The target is a NIPSNAP domain-containing protein, or possibly one domain of it. Its binding site spans helices, strands and loops, mixing small and aromatic side chains with acidic ones.

Target sequence: MTSQLRIYTMKPGAMEPFVALWREHVVPARAVYGFGVTGSWTTPDGAEFVWVVEFDGDLAAFEAADKAYYDSPERAALPTSPAEYIASMDLRMLAPVA

Starting nanobody (VHH) sequence: QVQLVESGGALVQPGGSLRLSCAASGFSLSKLAVRWYRQAPGKEREWVAGMIMKIGLISYEDSVKGRFTISRDDARNTVYLQMNSLKPEDTAVYYCNVKGKDEYWGQGTQVTVSS

Co-folded model of the target and the binder:
Amino acid sequence: MTSQLRIYTMKPGAMEPFVALWREHVVPARAVYGFGVTGSWTTPDGAEFVWVVEFDGDLAAFEAADKAYYDSPERAALPTSPAEYIASMDLRMLAPVA
Amino acid sequence: QVQLVESGGALVQPGGSLRLSCAASGFSLSKLAVRWYRQAPGKEREWVAGMIMKIGLISYEDSVKGRFTISRDDARNTVYLQMNSLKPEDTAVYYCNVKGKDEYWGQGTQVTVSS
Repeated sequence: MTSQLRIYTMKPGAMEPFVALWREHVVPARAVYGFGVTGSWTTPDGAEFVWVVEFDGDLAAFEAADKAYYDSPERAALPTSPAEYIASMDLRMLAPVA
Repeated sequence: QVQLVESGGALVQPGGSLRLSCAASGFSLSKLAVRWYRQAPGKEREWVAGMIMKIGLISYEDSVKGRFTISRDDARNTVYLQMNSLKPEDTAVYYCNVKGKDEYWGQGTQVTVSS
């Protein structure tokens, strides 16, 4: 299992349309490439969208699947680019606590 | 109607082999991620192997690498798990899983490795 924390600072007014895009289009498109969702959250001030993406495989397999996803027709077919809604991103690989 | 059906589970001796099948009806596997899980009595379900069908990327859990091989037959809409050099610790119910927009599980097939 490989997991990545994704923290998006949202542009003003963008949270609701972003969550709709993410739920309806981003999650299913990533699932084709073996990605799942451990969980998703917003911060109490409504400024950040936080989620954990997971993948059954090691880091090398995660990176190969991630590249394939970003190069994919499924990603290209999103009705709106996620970047339109996101002011900044903080992405971090996670390790499980034993 | 949408369905996944596993088959091929049996009782075998240590060192034996089995081939499991996961057949889908009502949808095509060829554009999805297909995964094998197993659950031993009293344990949590664990991931065993997977294939990202669109790109042919295959991954295995460390304890099965070199012993298990995942493969596909698109004409039969089926994914296989060839299990060789079976050990008592491989005893479990084996489940096929598919995830895309929706998630589907099969009902499982029992594999028992015992002397």

Nothing here rests on binding measurements: structures and outcomes alike are computed. Numbering is sequential along each chain, not by an antibody scheme. Every mutation is in the nanobody, and each step is compared with the working design, the best so far.

Initially, the nanobody's Arg35, Tyr37 and Trp47 gather around target Asp56. In CDR2, its second binding loop, Ile52, Ile55 and Leu57 supply nonpolar packing, while Lys54 forms a salt bridge with target Glu74.

## Step 1: CDR3

What does lysine 99 to tryptophan do?

Predicted affinity falls. Lys99 rests against target Ala31, whereas the variant cannot be placed reliably. A rigid, uncharged ring may suit this spot poorly, and lysine stays.

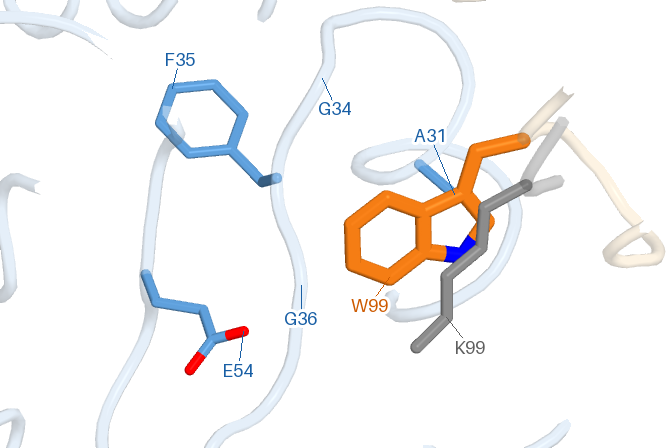
Lysine 99 to tryptophan near target Ala31 and Glu54, with the old side chain gray, the new orange and target residues blue. Here and below, any dashes link polar atoms that lie close in one sampled model; the text goes by what most predictions agree on, which may be fewer bonds.

## Step 2: CDR2

How does isoleucine 52 to valine fare?

Predicted affinity rises, and valine joins the working design. Both residues lie against target Tyr33 and Phe55, so the contacts do not explain the gain. Valine, one carbon smaller, may fit more comfortably beside these rings.

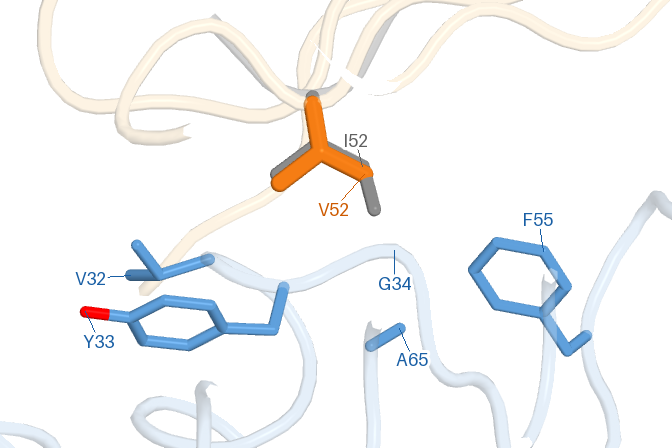
Isoleucine 52 to valine beside target Tyr33 and Phe55.

## Step 3: All three loops

What follows from alanine 33 to methionine, serine 59 to histidine, lysine 99 to leucine and glycine 100 to tryptophan?

Predicted affinity decreases sharply, and the set is dropped. Ala33, Ser59 and Gly100 only graze the target, so larger replacements might crowd it, but no dependable pose emerges to show this.

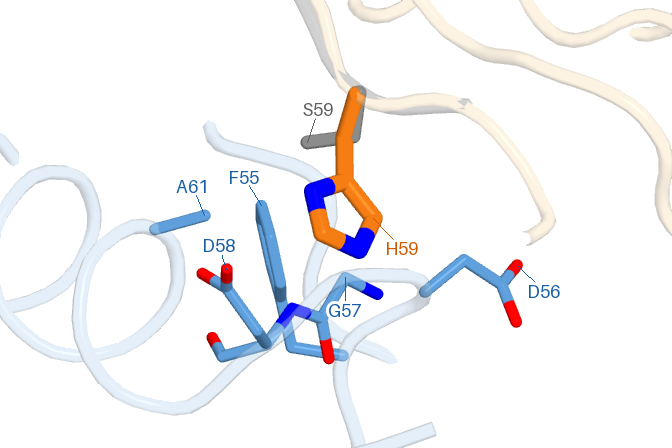
Serine 59 to histidine, overlaid on the earlier pose near target Phe55 and Asp56.

## Step 4: CDR2 and CDR3

What about isoleucine 55 to phenylalanine, leucine 57 to tryptophan, serine 59 to arginine and glycine 100 to isoleucine?

Predicted affinity is far lower, and none is kept. Ile55 meets target Ala68, and Leu57 covers target Ala61, Ala64 and Ala65. This helix face may accommodate large rings poorly, though the variant's placement is uncertain.

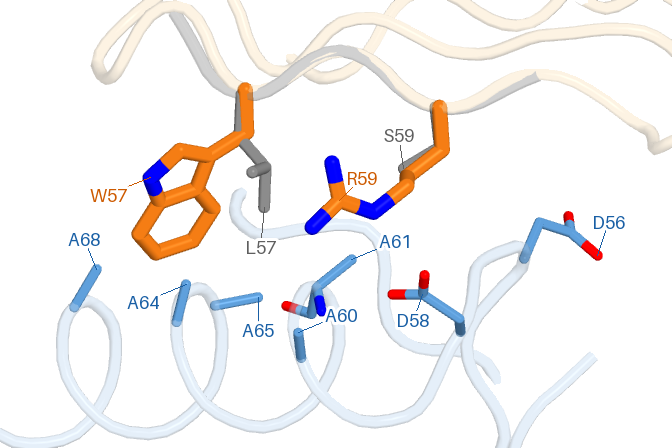
Leucine 57 to tryptophan and serine 59 to arginine, overlaid on the earlier pose near target Asp56 and Ala61.

## Step 5: Threonines and arginines

How do lysine 31 to threonine, serine 59 to threonine, lysine 99 to arginine and glycine 100 to arginine fare?

They are predicted to improve binding, and all carry forward. Where Ser59 brushed the surface, Thr59 packs against target Phe55 and Gly57 and hydrogen-bonds to the Asp56 backbone. Arg99 trades lysine's contact with target Ala31 for Gly36 and a salt bridge to Glu54. Nanobody positions 31 and 100 remain peripheral. Threonine's extra methyl and arginine's reach plausibly help, though neither is tested alone.

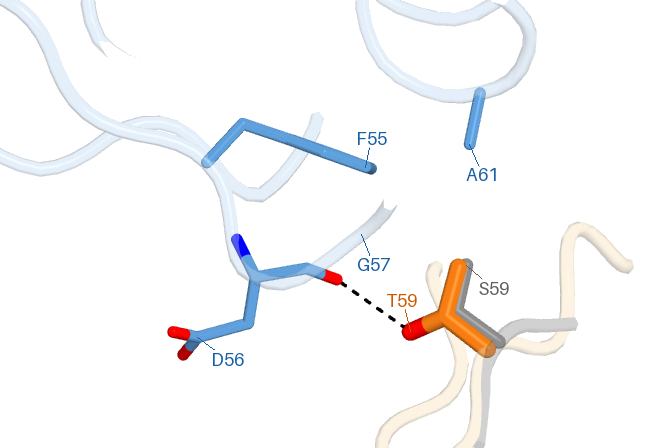
Serine 59 to threonine beside target Phe55, Asp56 and Gly57.

## Step 6: Across the loops

What comes of threonine 31 to isoleucine, valine 52 to asparagine, threonine 59 to lysine and lysine 101 to tyrosine?

Predicted affinity falls steeply, so the working design stands. Val52 and Thr59 both lean on target Phe55, whose ring may be a poor partner for an amide or a charge. The new contacts are unresolved.

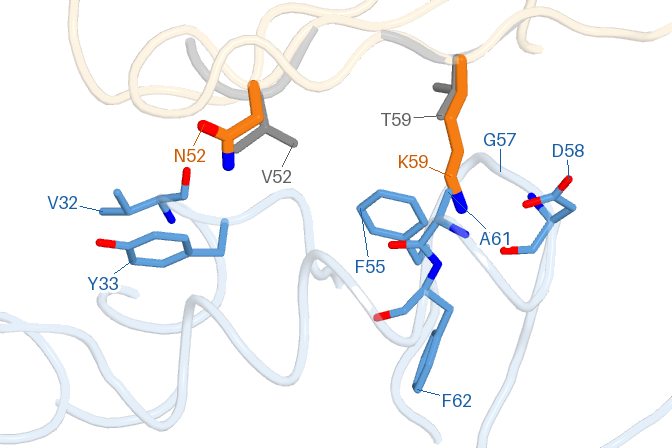
Threonine 59 to lysine and valine 52 to asparagine, overlaid on the earlier pose near target Tyr33 and Phe55.

## Step 7: Size and charge

What happens with alanine 33 to histidine, arginine 35 to glutamine, isoleucine 55 to leucine and arginine 100 to lysine?

The set is predicted to impair binding greatly and is discarded. No reliable complex emerges. Neutral glutamine cannot reproduce Arg35's salt bridge to target Asp56, which is one possible cause.

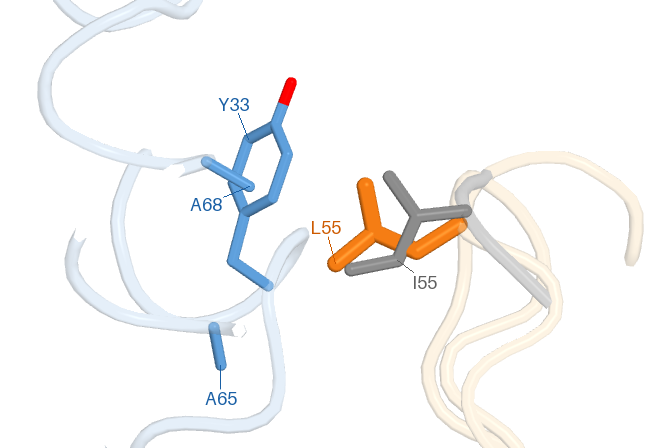
Isoleucine 55 to leucine near target Tyr33, Ala65 and Ala68.

## Step 8: CDR1 and CDR2

What of arginine 35 to lysine, valine 52 to isoleucine, isoleucine 55 to leucine and leucine 57 to tryptophan?

Predicted affinity is much lower, and nothing carries forward. Charge is conserved, but lysine may meet target Asp56 less well, and tryptophan may crowd the target alanines beneath Leu57. Without a trustworthy pose, both remain guesses.

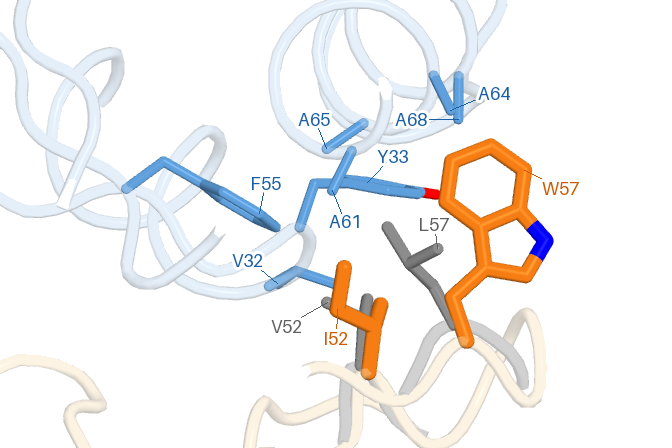
Leucine 57 to tryptophan and valine 52 to isoleucine, overlaid on the earlier pose near target Phe55 and Ala65.

## Step 9: Mostly nonpolar replacements

How do leucine 32 to phenylalanine, valine 52 to isoleucine, glycine 56 to asparagine and arginine 99 to leucine perform?

Predicted affinity decreases, and the set is rejected. Leu99 touches target Ala31 and Gly34 but gives up the Glu54 salt bridge. Ile52 also gains target Gly34, yet the added packing apparently cannot compensate.

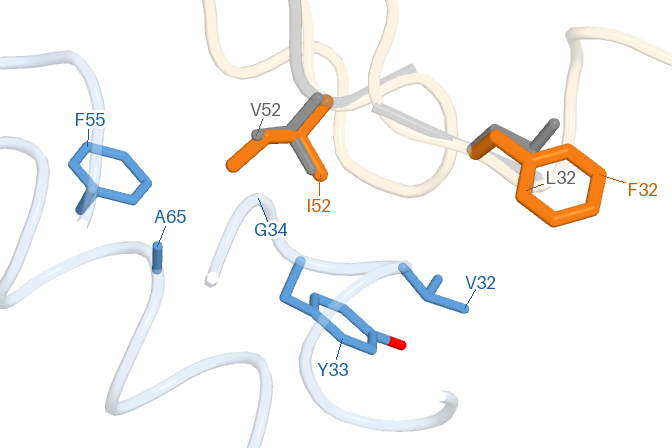
Valine 52 to isoleucine and leucine 32 to phenylalanine near target Val32, Tyr33 and Phe55.

## Step 10: Polar replacements

What do serine 28 to threonine, glycine 56 to asparagine and isoleucine 58 to threonine bring?

Predicted affinity increases, and all enter the working design. None touches the target steadily before or after, so their contacts offer no explanation. An indirect effect is possible: in this design, nanobody Lys101, previously without a steady partner, pairs with target Glu24.

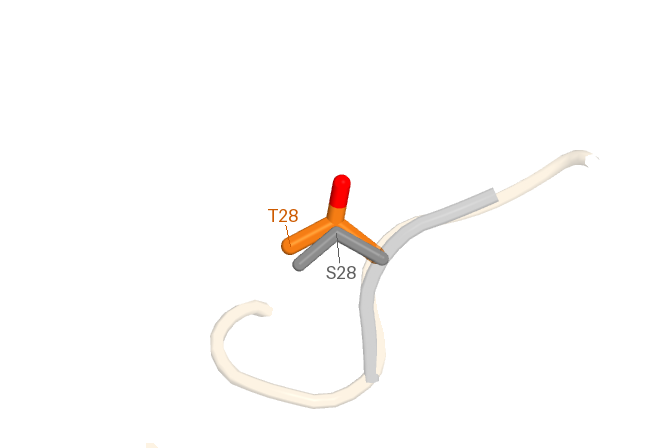
Serine 28 to threonine, with no target residue near enough to draw.

## Step 11: Aromatics and leucine

What results from valine 52 to phenylalanine, isoleucine 55 to leucine and arginine 99 to tyrosine?

Predicted affinity falls sharply, and all are dropped. The pose is uncertain, but phenylalanine may overfill Val52's place against target Tyr33 and Phe55, and tyrosine lacks the charge that pairs with target Glu54.

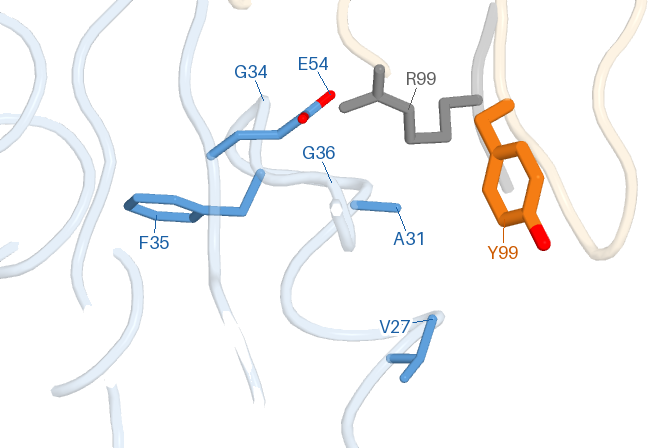
Arginine 99 to tyrosine, overlaid on the earlier pose near target Ala31 and Glu54.

## Step 12: Redistributing charge

How about lysine 54 to arginine, leucine 57 to histidine, arginine 99 to tyrosine and aspartate 102 to arginine?

They are predicted to impair binding severely and are set aside. No convincing pose emerges. Losing the bridge to target Glu54 may matter, as may putting polar histidine against target Ala61 and Ala65.

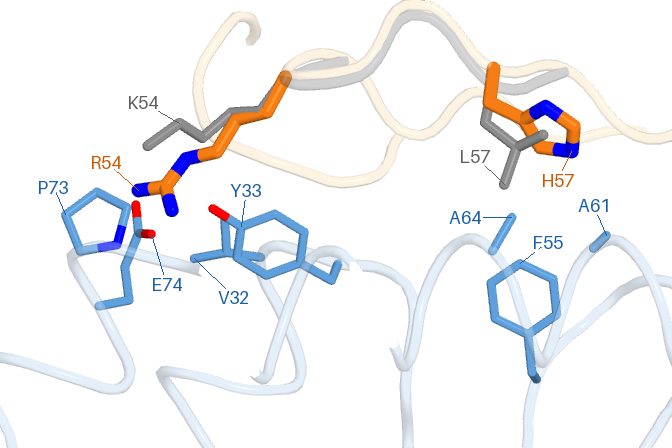
Lysine 54 to arginine and leucine 57 to histidine, overlaid on the earlier pose near target Ala61 and Glu74.

## Step 13: The first two loops

What follows threonine 31 to isoleucine, arginine 35 to aspartate and leucine 57 to tyrosine?

Predicted affinity is far lower, leaving the working design unchanged. Arg35's attraction to target Asp56 would probably become repulsion, although the variant cannot be positioned with confidence.

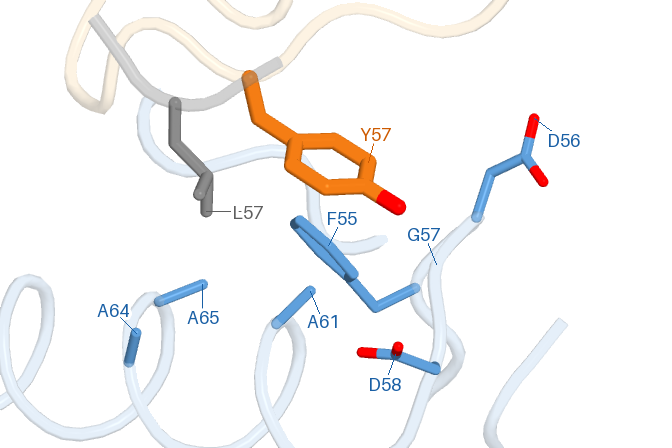
Leucine 57 to tyrosine near target Ala61, Ala64 and Ala65.

## Step 14: Larger side chains

How do threonine 31 to phenylalanine, isoleucine 55 to phenylalanine and threonine 59 to arginine fare?

Predicted affinity decreases greatly, and none stays. The new contacts are unknown, but arginine may be too long to mimic Thr59 against the backbone of target Asp56, and phenylalanine too bulky beside target Ala68.

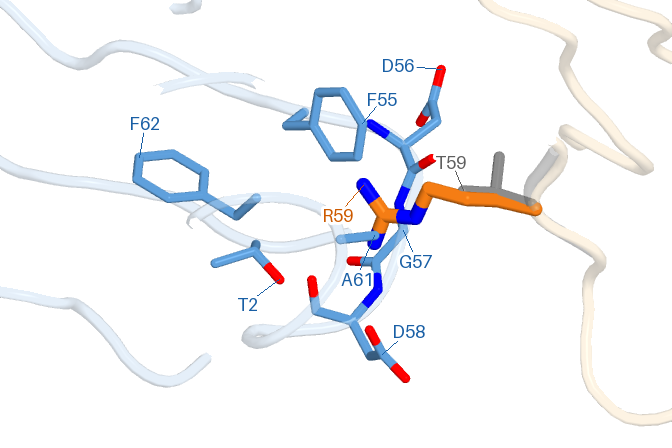
Threonine 59 to arginine, overlaid on the earlier pose near target Phe55, Asp56 and Gly57.

## Step 15: Charges and hydroxyls

What happens with lysine 54 to arginine, threonine 59 to serine, arginine 99 to tyrosine and arginine 100 to aspartate?

Predicted affinity is lower, and the set is dropped. Arg54 keeps the bridge to target Glu74 and adds a hydrogen bond to Tyr33. However, Ser59 only skims the surface, Tyr99 loses target Glu54, and unmutated Lys101 loses target Glu24. These losses seem to outweigh the new bond.

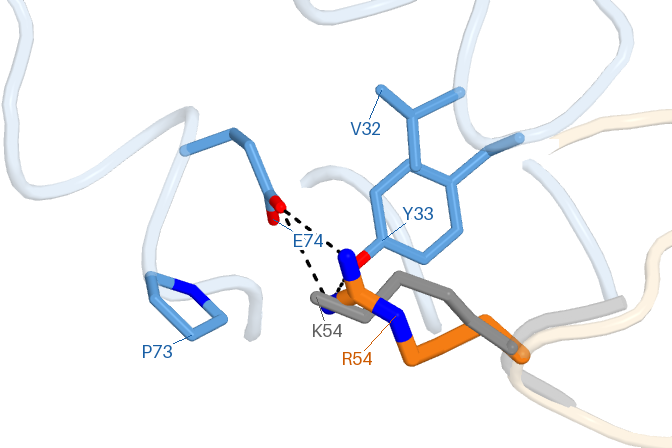
Lysine 54 to arginine near target Tyr33 and Glu74.

## Step 16: The last two loops

What about valine 52 to isoleucine, threonine 59 to serine, arginine 99 to tyrosine and lysine 101 to arginine?

Predicted affinity falls steeply, so none is adopted. Ile52 keeps valine's partners, and Ser59 retains the backbone hydrogen bond but not threonine's packing. The bridges to target Glu54 and Glu24 disappear, the latter although Arg101 remains positive. Elsewhere, Trp47 gains target Gly57 while Leu57 loses target Ala61.

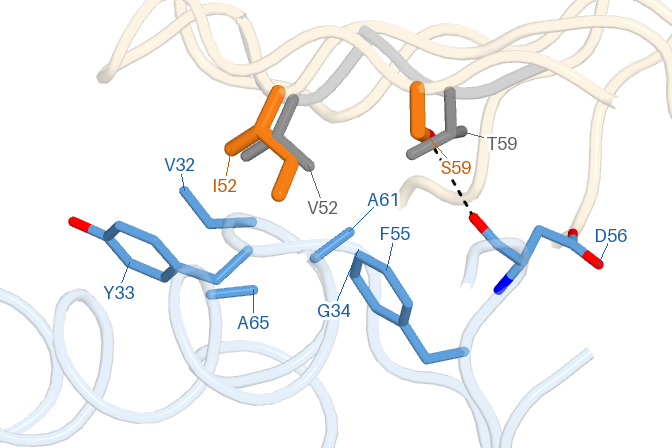
Valine 52 to isoleucine and threonine 59 to serine near target Tyr33, Phe55 and Asp56.

## Step 17: Neutral replacements

What comes of valine 52 to tyrosine, lysine 54 to alanine, arginine 99 to glutamine and lysine 101 to tyrosine?

Predicted affinity is much lower, and the variant is discarded. It has no dependable pose. Removing the positive partners of target Glu74, Glu54 and Glu24 probably contributes, as may bulk at position 52.

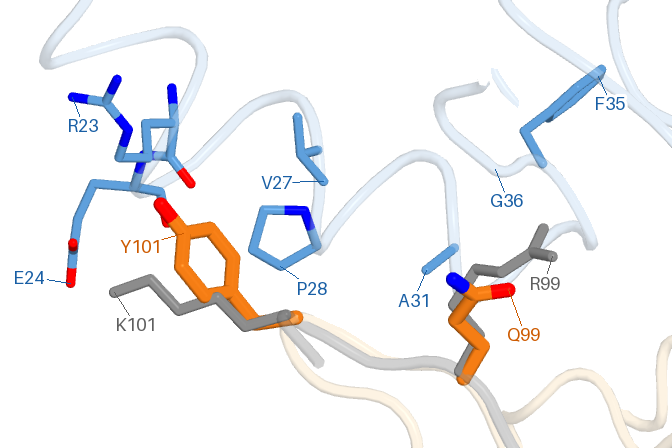
Arginine 99 to glutamine and lysine 101 to tyrosine, overlaid on the earlier pose near target Glu24, Pro28 and Ala31.

## Step 18: Hydrophobic replacements

What do threonine 31 to tryptophan, alanine 33 to phenylalanine and lysine 54 to isoleucine do?

They are predicted to impair binding greatly and are not kept. Isoleucine cannot form Lys54's bridge to target Glu74, and the rings may crowd target Val32, which their predecessors merely grazed. The variant's placement remains unclear.

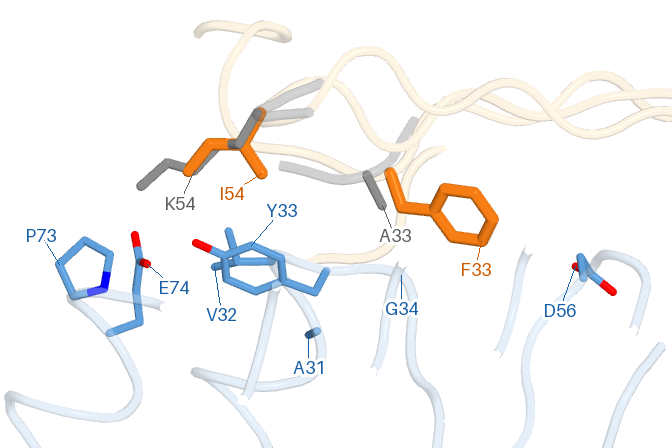
Lysine 54 to isoleucine and alanine 33 to phenylalanine near target Val32 and Glu74.

## What the predictions favor

The best design combines steps 2, 5 and 10, with a confidently modelled interface and far higher predicted affinity than the start.

Its sequence: QVQLVESGGALVQPGGSLRLSCAASGFTLSTLAVRWYRQAPGKEREWVAGMVMKINLTTYEDSVKGRFTISRDDARNTVYLQMNSLKPEDTAVYYCNVRRKDEYWGQGTQVTVSS

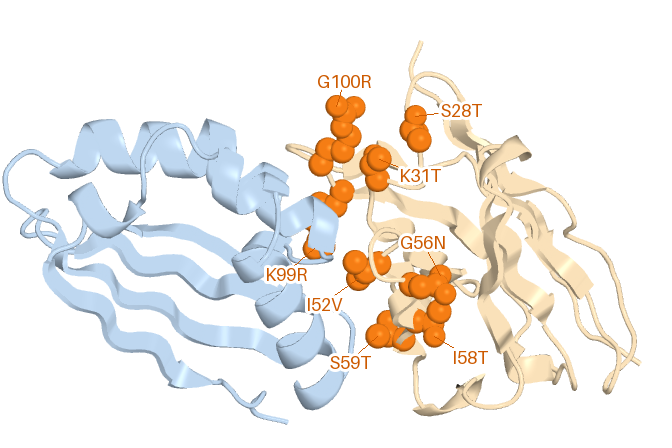
The final complex, with the target pale blue, the nanobody pale orange and side chains that differ from the start as orange spheres.

The predictions favor positive partners for the target's acids: nanobody Arg35 for Asp56, Lys54 for Glu74, Arg99 for Glu54 and Lys101 for Glu24. The nanobody's framework residues Tyr37 and Trp47 also engage target Asp56.

For packing, they favor modest side chains: Val52 against target Tyr33 and Phe55, aliphatic Ile55 and Leu57 along the alanine-rich helix, and Thr59, which both packs and hydrogen-bonds. Only valine's benefit is isolated by a single mutation.

They disfavor combinations that remove those charges or put large rings or long charged side chains at the packing positions. Because these mutations come in groups, each individual penalty remains an inference.